# Reading an antibody interface on an S4 domain protein

The surface in question is a largely hydrophobic stretch of β-strands and neighbouring loops on an RNA-binding S4 domain-containing protein from Blastocatellia. An antibody Fv covers it with its heavy chain (HC) and light chain (LC). Every structure and binding outcome here is computed, not measured.

Target: MRLDLFLKISRLIPRRSLAQRFCDSGQIFVNGMVARSAKNVKAGDLIEIRAREEIRVYRIESVPISKQISKGDAANITLLISQSALPIFLSP

Starting binder: VH: EVKLVESGGDLVKPGGSLKLSCAASGFTFSDFFMSWVRQTPDKRLEWVATILEDGSRTYYPDSVKGRFTISRDNAKNTLYLQMSSLKSEDTAMYYCARGVFLAFPFFDYWGQGTTVTVSS VL: DIELTQSPSSLTVTAGEKVTMSCKSSQSLLLNNDIINALTWYQQKPGQPPKLLIYWASIRHSGVPDRFTGSGSGRDFTLTISSVQAEDLAVYYCQNGLLNLLTFGAGTKLELK

A model of the two together, with the target as the first chain:
């Protein structure tokens, strides 16, 4: 499954156009490597998402065959590994 | 093959300034956050500075904040460290390091280092 | 701020012996689950830069021999060399992998008889 679609379906970035923009701006990393929107992802992959004020890391638990899943099912296809602050400037 | 080559280390007097460079090759430089890590004469390792892939954010420990500036030129595949108001405790081997996973970072490649000596 | 305490500061062993060294963190390095511990080990041989050995407490970096094993969780971590070889003469450093402040332990120096 494409990374941008997976981010939408998993509701990690619930708008596909925003997911594509995060990929295009180099804010998404898969297994430590910057990833483009077309990258295929699989179970076991680690996704690092760099937002303005935070970093989140998820492990993919499964990749659904359907392009549309419930909120409850979406919450079960990823595992939050880490969520930490991303300061705009170095902390004192 | 990943390669990092530091240069610009020298003997300087206290209060002086020095600019270090790190030439990167063998990888897409703009895809990685980069750091400087120093090793003091007693062999302790100290993190000095980090810069994100696009240069948009920089991070420093309090020991160098306001005196050191990390920068990068992604067109030239070069990392820099501008040092000012140098003190004797800044005497160290300075390493250029490539970072992986900003959320729980580690450095997968290090250069050979360049020596800075601050002495009267 | 995270302090890493490595012990012993140095040790001397005979080639072929098993070596164990400790890194203790002032705070838990176990993130939001039981799976990833944000601790890294580096090897520094004489006259060389540090080299990545083990990341996330237990994962060997590419090309690292099987005799090196990282273990532990939370605050207490161990590096084990199952059968020390002459080329393992080095100082071993641990590093915390928390974004806010990167800190290193003082190192454990391994010497051979």

Numbering runs sequentially along each chain. Each candidate is built from, and compared with, the reference: the best design so far.

## LC p.Leu99Tyr

LC Leu99, in CDR-L3, grazes target Leu86. What is the verdict on tyrosine here?

Prediction: Detrimental. The candidate cannot be placed reliably on the target, so contacts offer no explanation.

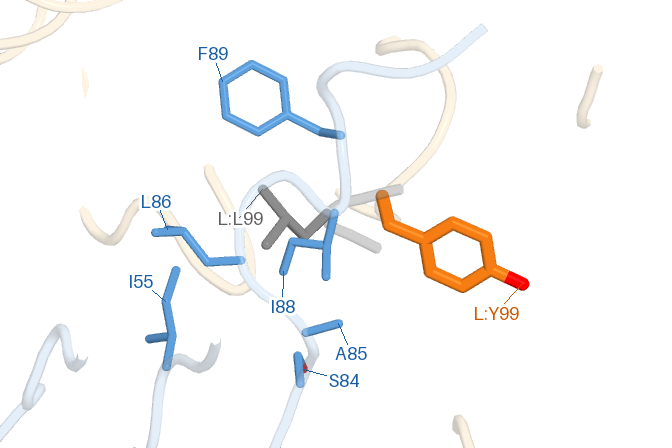
LC p.Leu99Tyr near target Ala85 and Leu86, with the old side chain gray, the new one orange and target residues blue. Only one of the repeated predictions is pictured each time, with dashes for its possible hydrogen bonds; the text goes by what most predictions agree on, which may be fewer bonds.

## LC p.Leu31Ser

LC Leu31, in CDR-L1, makes no lasting target contact. Following this edit, how does binding compare?

Prediction: It binds better, and becomes the reference. Serine only brushes target Ile81, but LC Asn33 gains a hydrogen bond to the target's Leu80 backbone, and HC Phe101 reaches target Val57. A small polar residue may let the loop settle against the strand.

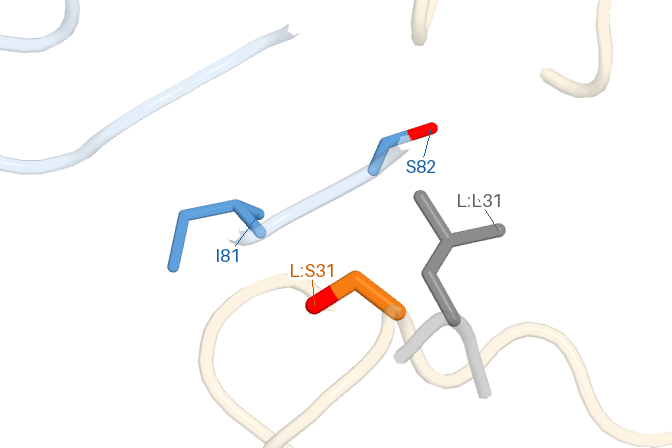
LC p.Leu31Ser beside target Ile81 and Ser82.

## HC p.Val100Ser + p.Phe101Tyr + p.Leu102His

In CDR-H3, Val100 skims target Gly32, and Phe101 rests against target Asn31, Gly32, Leu46 and Val57. HC Leu102 lies on target Arg50 and Ile55, its backbone hydrogen-bonded to Glu48. Improvement or regression?

Prediction: A large regression, with no dependable binding mode. All three edits add polarity, which plausibly suits this greasy patch poorly.

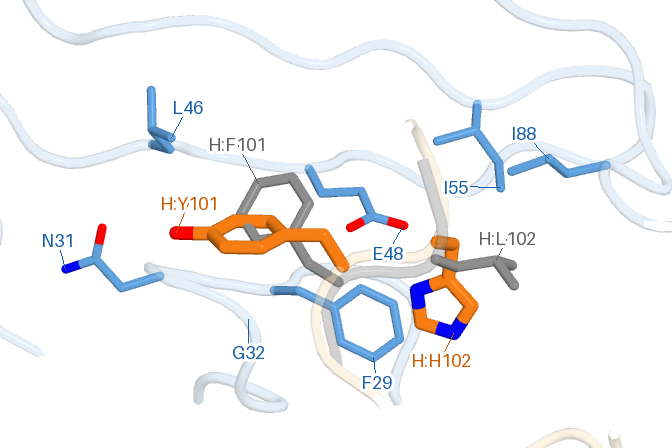
HC p.Phe101Tyr + p.Leu102His near target Leu46, Glu48 and Ile55.

## HC p.Asp31Glu + LC p.Asn32Tyr + LC p.Leu99Trp

HC Asp31, in CDR-H1, touches target Val34. LC Asn32 meets target Ile81, including a backbone-to-backbone hydrogen bond, while LC Leu99 grazes target Ala85 and Leu86. Does this set give better affinity?

Prediction: Yes, better affinity, and all three edits carry forward. HC Glu31 keeps Val34 and adds a salt bridge to target Arg36. LC Tyr32 keeps the backbone bond and spreads over target Leu80, Ile81 and Ser82. LC Trp99 hydrogen-bonds to the target's Ala85 backbone. Any of these could contribute.

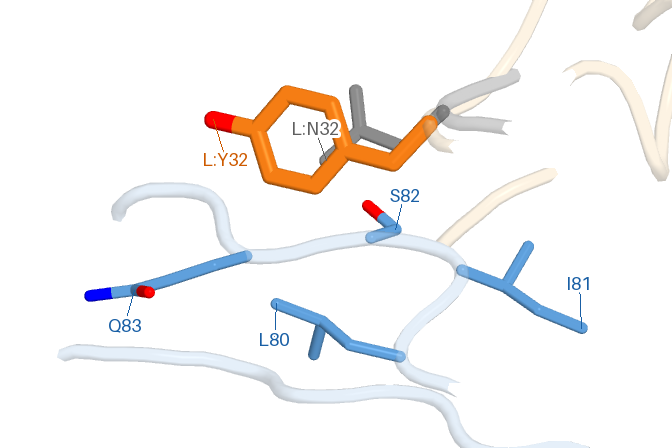
LC p.Asn32Tyr beside target Leu80, Ile81 and Ser82.

## HC p.Phe101Leu + HC p.Phe104Leu + LC p.Tyr32Asn

HC Phe101 covers target Asn31, Gly32, Leu46 and Val57; HC Phe104 covers target Val57, Ile81 and Ser82. LC Tyr32 spans target Leu80 to Ser82. Stronger or weaker?

Prediction: Much weaker. HC Leu101 reaches only target Gly32 and Glu48, and HC Leu104 only Ser82. LC Asn32 gives up packing against target Leu80 and Ile81, though it bonds to the Gln83 backbone. New hydrogen bonds apparently cannot replace the hydrophobic cover of three rings.

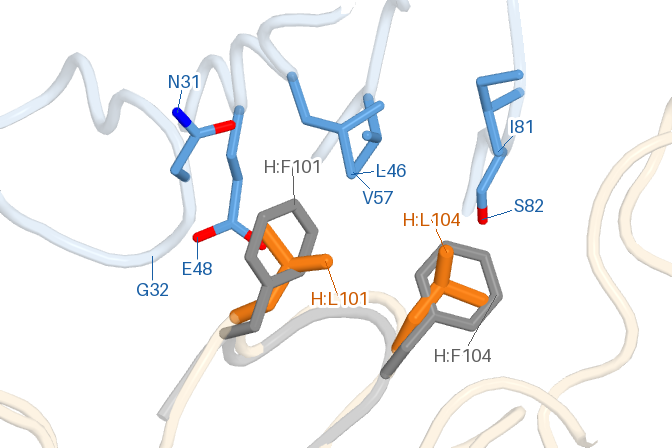
HC p.Phe101Leu + p.Phe104Leu near target Leu46, Val57 and Ile81.

## LC p.Tyr32Phe

LC Tyr32 lies along target Leu80 to Ser82, backbone-bonded to Ile81. What is the verdict on removing its hydroxyl?

Prediction: Neutral, and tyrosine stays. Phenylalanine makes the same contacts, so the hydroxyl seems dispensable.

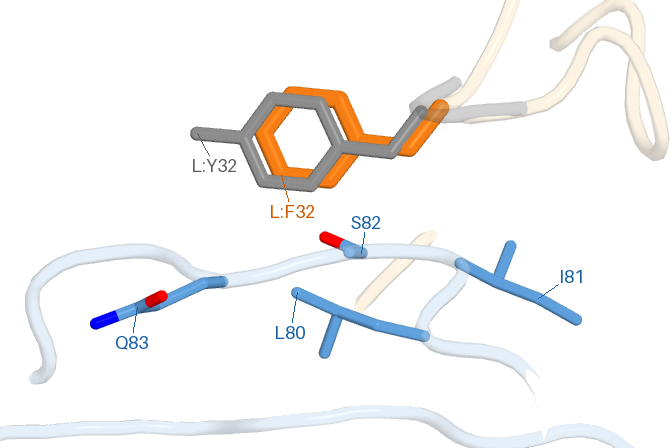
LC p.Tyr32Phe beside target Leu80, Ile81 and Ser82.

## LC p.Asn100Gly

LC Asn100, in CDR-L3, has no persistent contact with the target. How does binding compare with glycine here?

Prediction: It binds worse than the reference. Glycine makes no stable contact either, yet HC Tyr59 and HC Ala103 lose hydrogen bonds to target Pro87 and Glu48, and LC Ser31 slips off target Ile81. The effect looks indirect, perhaps through loop shape.

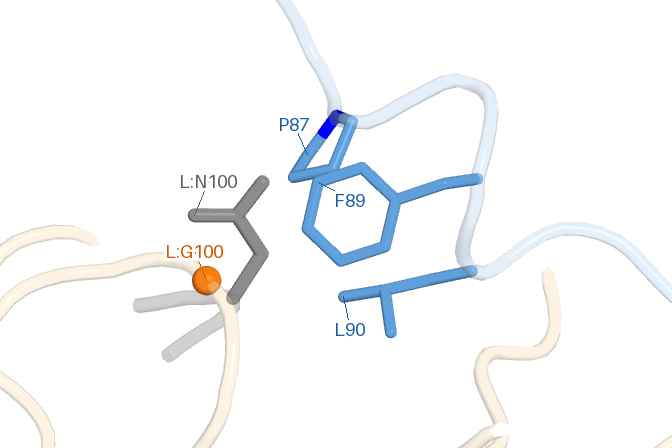
LC p.Asn100Gly with target Pro87, Phe89 and Leu90.

## HC p.Glu31Leu + LC p.Tyr32Leu + LC p.Trp99Asn

HC Glu31 touches target Val34 and pairs with Arg36. LC Tyr32 covers target Leu80 to Ser82, and LC Trp99 bonds to the target's Ala85 backbone. Improvement or regression?

Prediction: A regression. LC Leu32 preserves its contacts, but uncharged HC Leu31 forfeits the salt bridge and LC Asn99 disengages. Hydrogen bonds from the HC to target Glu48 and Pro87 also vanish. These scattered polar losses probably add up.

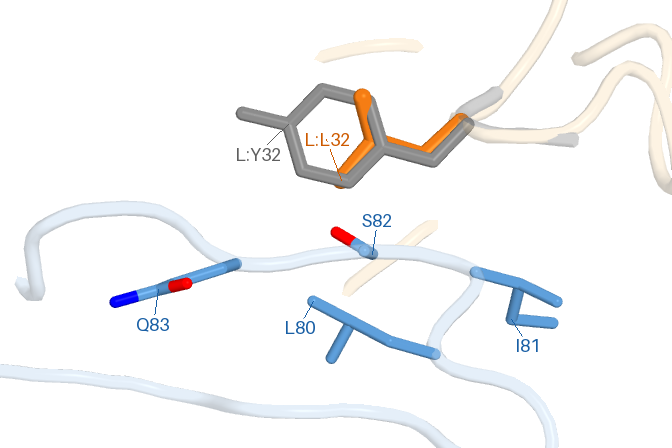
LC p.Tyr32Leu beside target Leu80, Ile81 and Ser82.

## HC p.Thr58Asn + HC p.Leu102Val + LC p.Tyr32Ile

HC Thr58, in CDR-H2, brushes target Phe89. HC Leu102 engages target Glu48, Arg50 and Ile55, and LC Tyr32 covers target Leu80 to Ser82. Is affinity better with these edits?

Prediction: No, poorer affinity. HC Asn58 and LC Ile32 keep the old contacts, but HC Val102 hardly reaches its partners. HC Ala103 and HC Arg57 lose hydrogen bonds to target Glu48 and Leu86. Valine may be too short, although it is not tested alone.

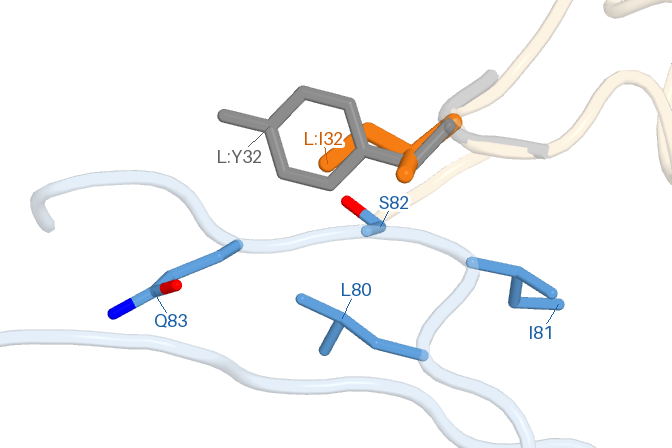
LC p.Tyr32Ile beside target Leu80, Ile81 and Ser82.

## HC p.Tyr59Lys

HC Tyr59, in CDR-H2, leans on target Pro87 and Phe89 and hydrogen-bonds to the Pro87 backbone. Stronger or weaker?

Prediction: Weaker. Lysine trades all of this for contact with target Ile88. A flexible, charged chain seems a poor substitute for a ring beside this nonpolar loop.

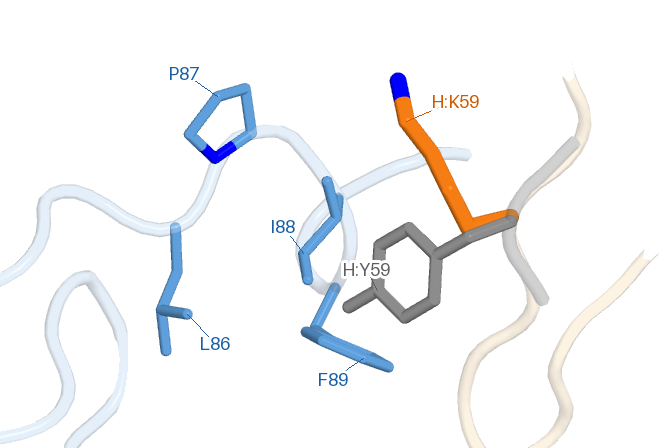
HC p.Tyr59Lys near target Pro87, Ile88 and Phe89.

## HC p.Phe32Gly + HC p.Leu102Arg + LC p.Asn33Gly

HC Phe32 sits against target Met33, and HC Leu102 engages target Glu48, Arg50 and Ile55. LC Asn33 touches target Leu79 and bonds to the Leu80 backbone. The verdict?

Prediction: Severely detrimental, with no trustworthy placement. The glycines remove contacting side chains, and arginine would bring positive charge near target Arg50; either could be responsible.

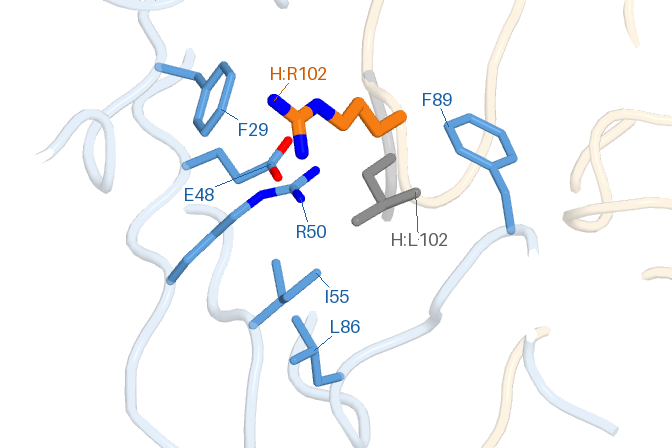
HC p.Leu102Arg near target Glu48, Arg50 and Ile55.

## HC p.Arg57Asn + HC p.Phe104Tyr + LC p.Tyr32Phe

HC Arg57 bonds to the backbone of target Arg52 and Leu86 and lies against Leu86 and Ile88. HC Phe104 covers target Val57, Ile81 and Ser82; LC Tyr32 covers Leu80 to Ser82. How does binding compare?

Prediction: It binds far worse, and its position is uncertain. LC Phe32 is neutral alone, so suspicion falls on the HC edits: asparagine lacks arginine's reach, and tyrosine may bury a hydroxyl.

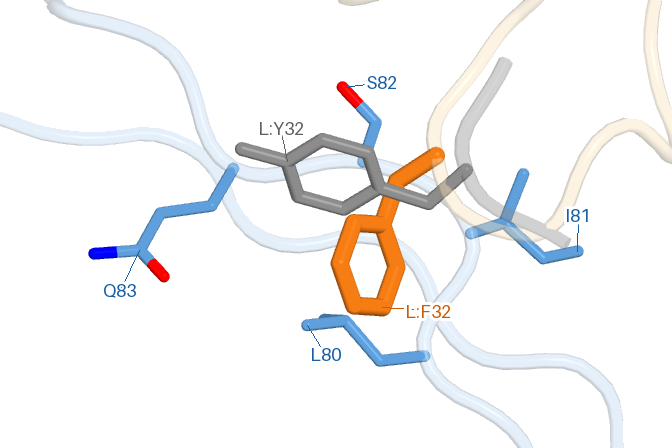
LC p.Tyr32Phe, laid onto the earlier design's pose, beside target Leu80 to Gln83.

## HC p.Phe101Gly + HC p.Ala103Tyr + LC p.Ser31Arg

HC Phe101 covers target Asn31, Gly32, Leu46 and Val57, and HC Ala103 bonds through its backbone to target Glu48. LC Ser31 touches target Ile81. Improvement or regression?

Prediction: A large regression, and no convincing complex emerges. Removing a central ring while enlarging two small residues probably spoils the fit, though the effects cannot be separated.

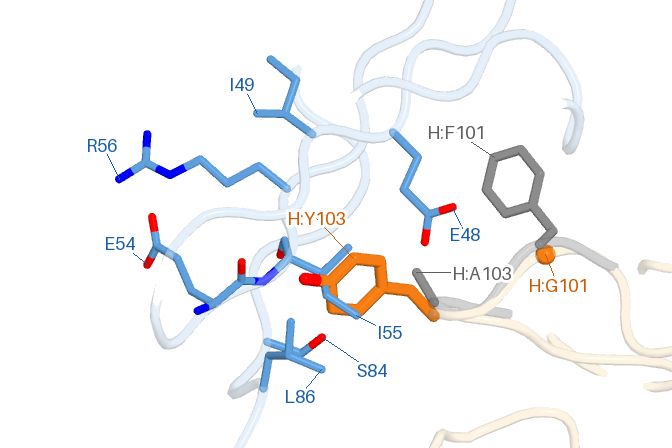
HC p.Phe101Gly + p.Ala103Tyr, laid onto the earlier design's pose, near target Glu48 and Ile55.

## LC p.Asn100Gly + p.Leu101Thr + p.Leu102Ile

None of these CDR-L3 residues holds a lasting contact with the target. Does changing them together give better affinity?

Prediction: Yes, better affinity, and this becomes the reference. The new residues also stay off the target, so contacts do not explain the gain. Since LC Gly100 alone is detrimental, its neighbours evidently matter, perhaps by reshaping the loop.

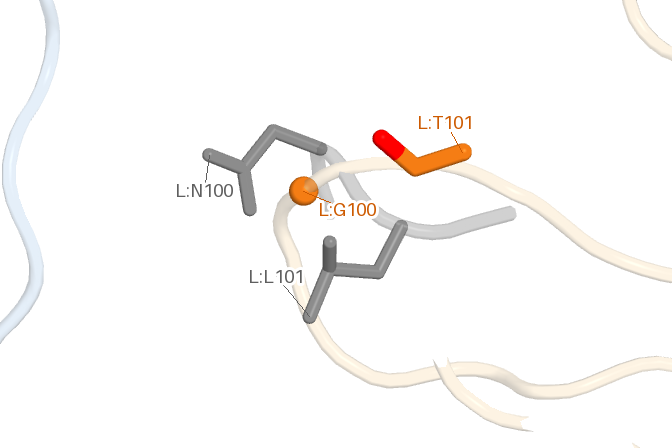
LC p.Asn100Gly + p.Leu101Thr, with no target residue close enough to draw.

## HC p.Leu102Phe

HC Leu102 lies on target Arg50 and Ile55, its backbone bonded to Glu48. Stronger or weaker with phenylalanine?

Prediction: Much weaker. Phenylalanine keeps those contacts, but HC Arg57, Tyr59 and Ala103 lose hydrogen bonds to target Leu86, Pro87 and Glu48, respectively. The larger ring may wedge nearby loops out of position.

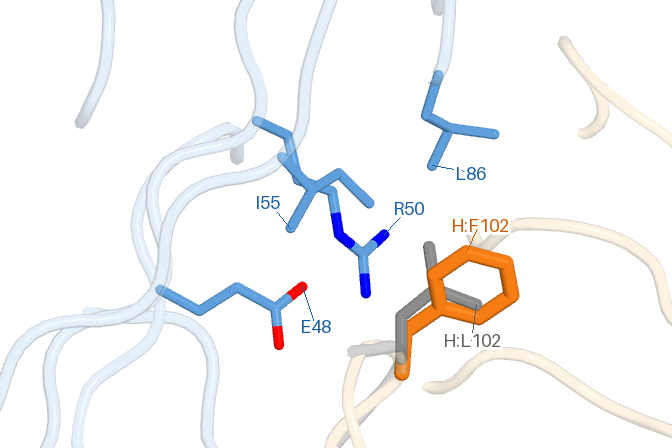
HC p.Leu102Phe near target Glu48, Arg50, Ile55 and Leu86.

## What this target wants

The best design carries HC p.Asp31Glu and LC p.Leu31Ser + p.Asn32Tyr + p.Leu99Trp + p.Asn100Gly + p.Leu101Thr + p.Leu102Ile. It is predicted to bind far better than the start, through a confidently modelled interface, although the salt bridge to target Arg36 does not persist.

Final binder: VH: EVKLVESGGDLVKPGGSLKLSCAASGFTFSEFFMSWVRQTPDKRLEWVATILEDGSRTYYPDSVKGRFTISRDNAKNTLYLQMSSLKSEDTAMYYCARGVFLAFPFFDYWGQGTTVTVSS VL: DIELTQSPSSLTVTAGEKVTMSCKSSQSLLSYNDIINALTWYQQKPGQPPKLLIYWASIRHSGVPDRFTGSGSGRDFTLTISSVQAEDLAVYYCQNGLWGTITFGAGTKLELK

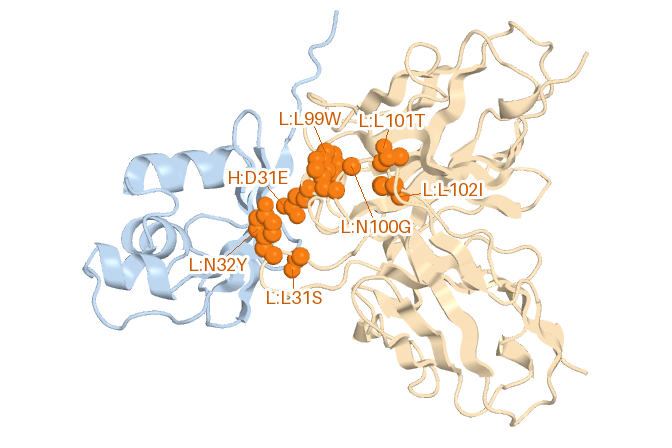
The final complex, target pale blue and binder pale orange, with side chains that differ from the start as orange spheres.

The predictions favor a hydrophobic CDR-H3: phenylalanines at HC 101 and 104 over target Leu46, Val57 and Ile81, with leucine at HC 102 and alanine at HC 103 bonding through their backbones to target Glu48. Around it, HC Arg57 and Tyr59 hold the target's Leu86 to Ile88 loop, and HC Glu53, never varied, pairs with target Arg50.

Along target Leu79 to Ile81, they favor small, polar LC Ser31, tyrosine or phenylalanine at LC 32, and hydrogen-bonding LC Asn33. LC Trp99, bonded to target Ala85, and HC Glu31, against target Val34, are supported only in combination.

They disfavor polar replacements in CDR-H3, shrinking its rings, resizing HC Leu102, lysine at HC 59, tyrosine at LC 99, and glycine at LC 100 without its accompanying edits.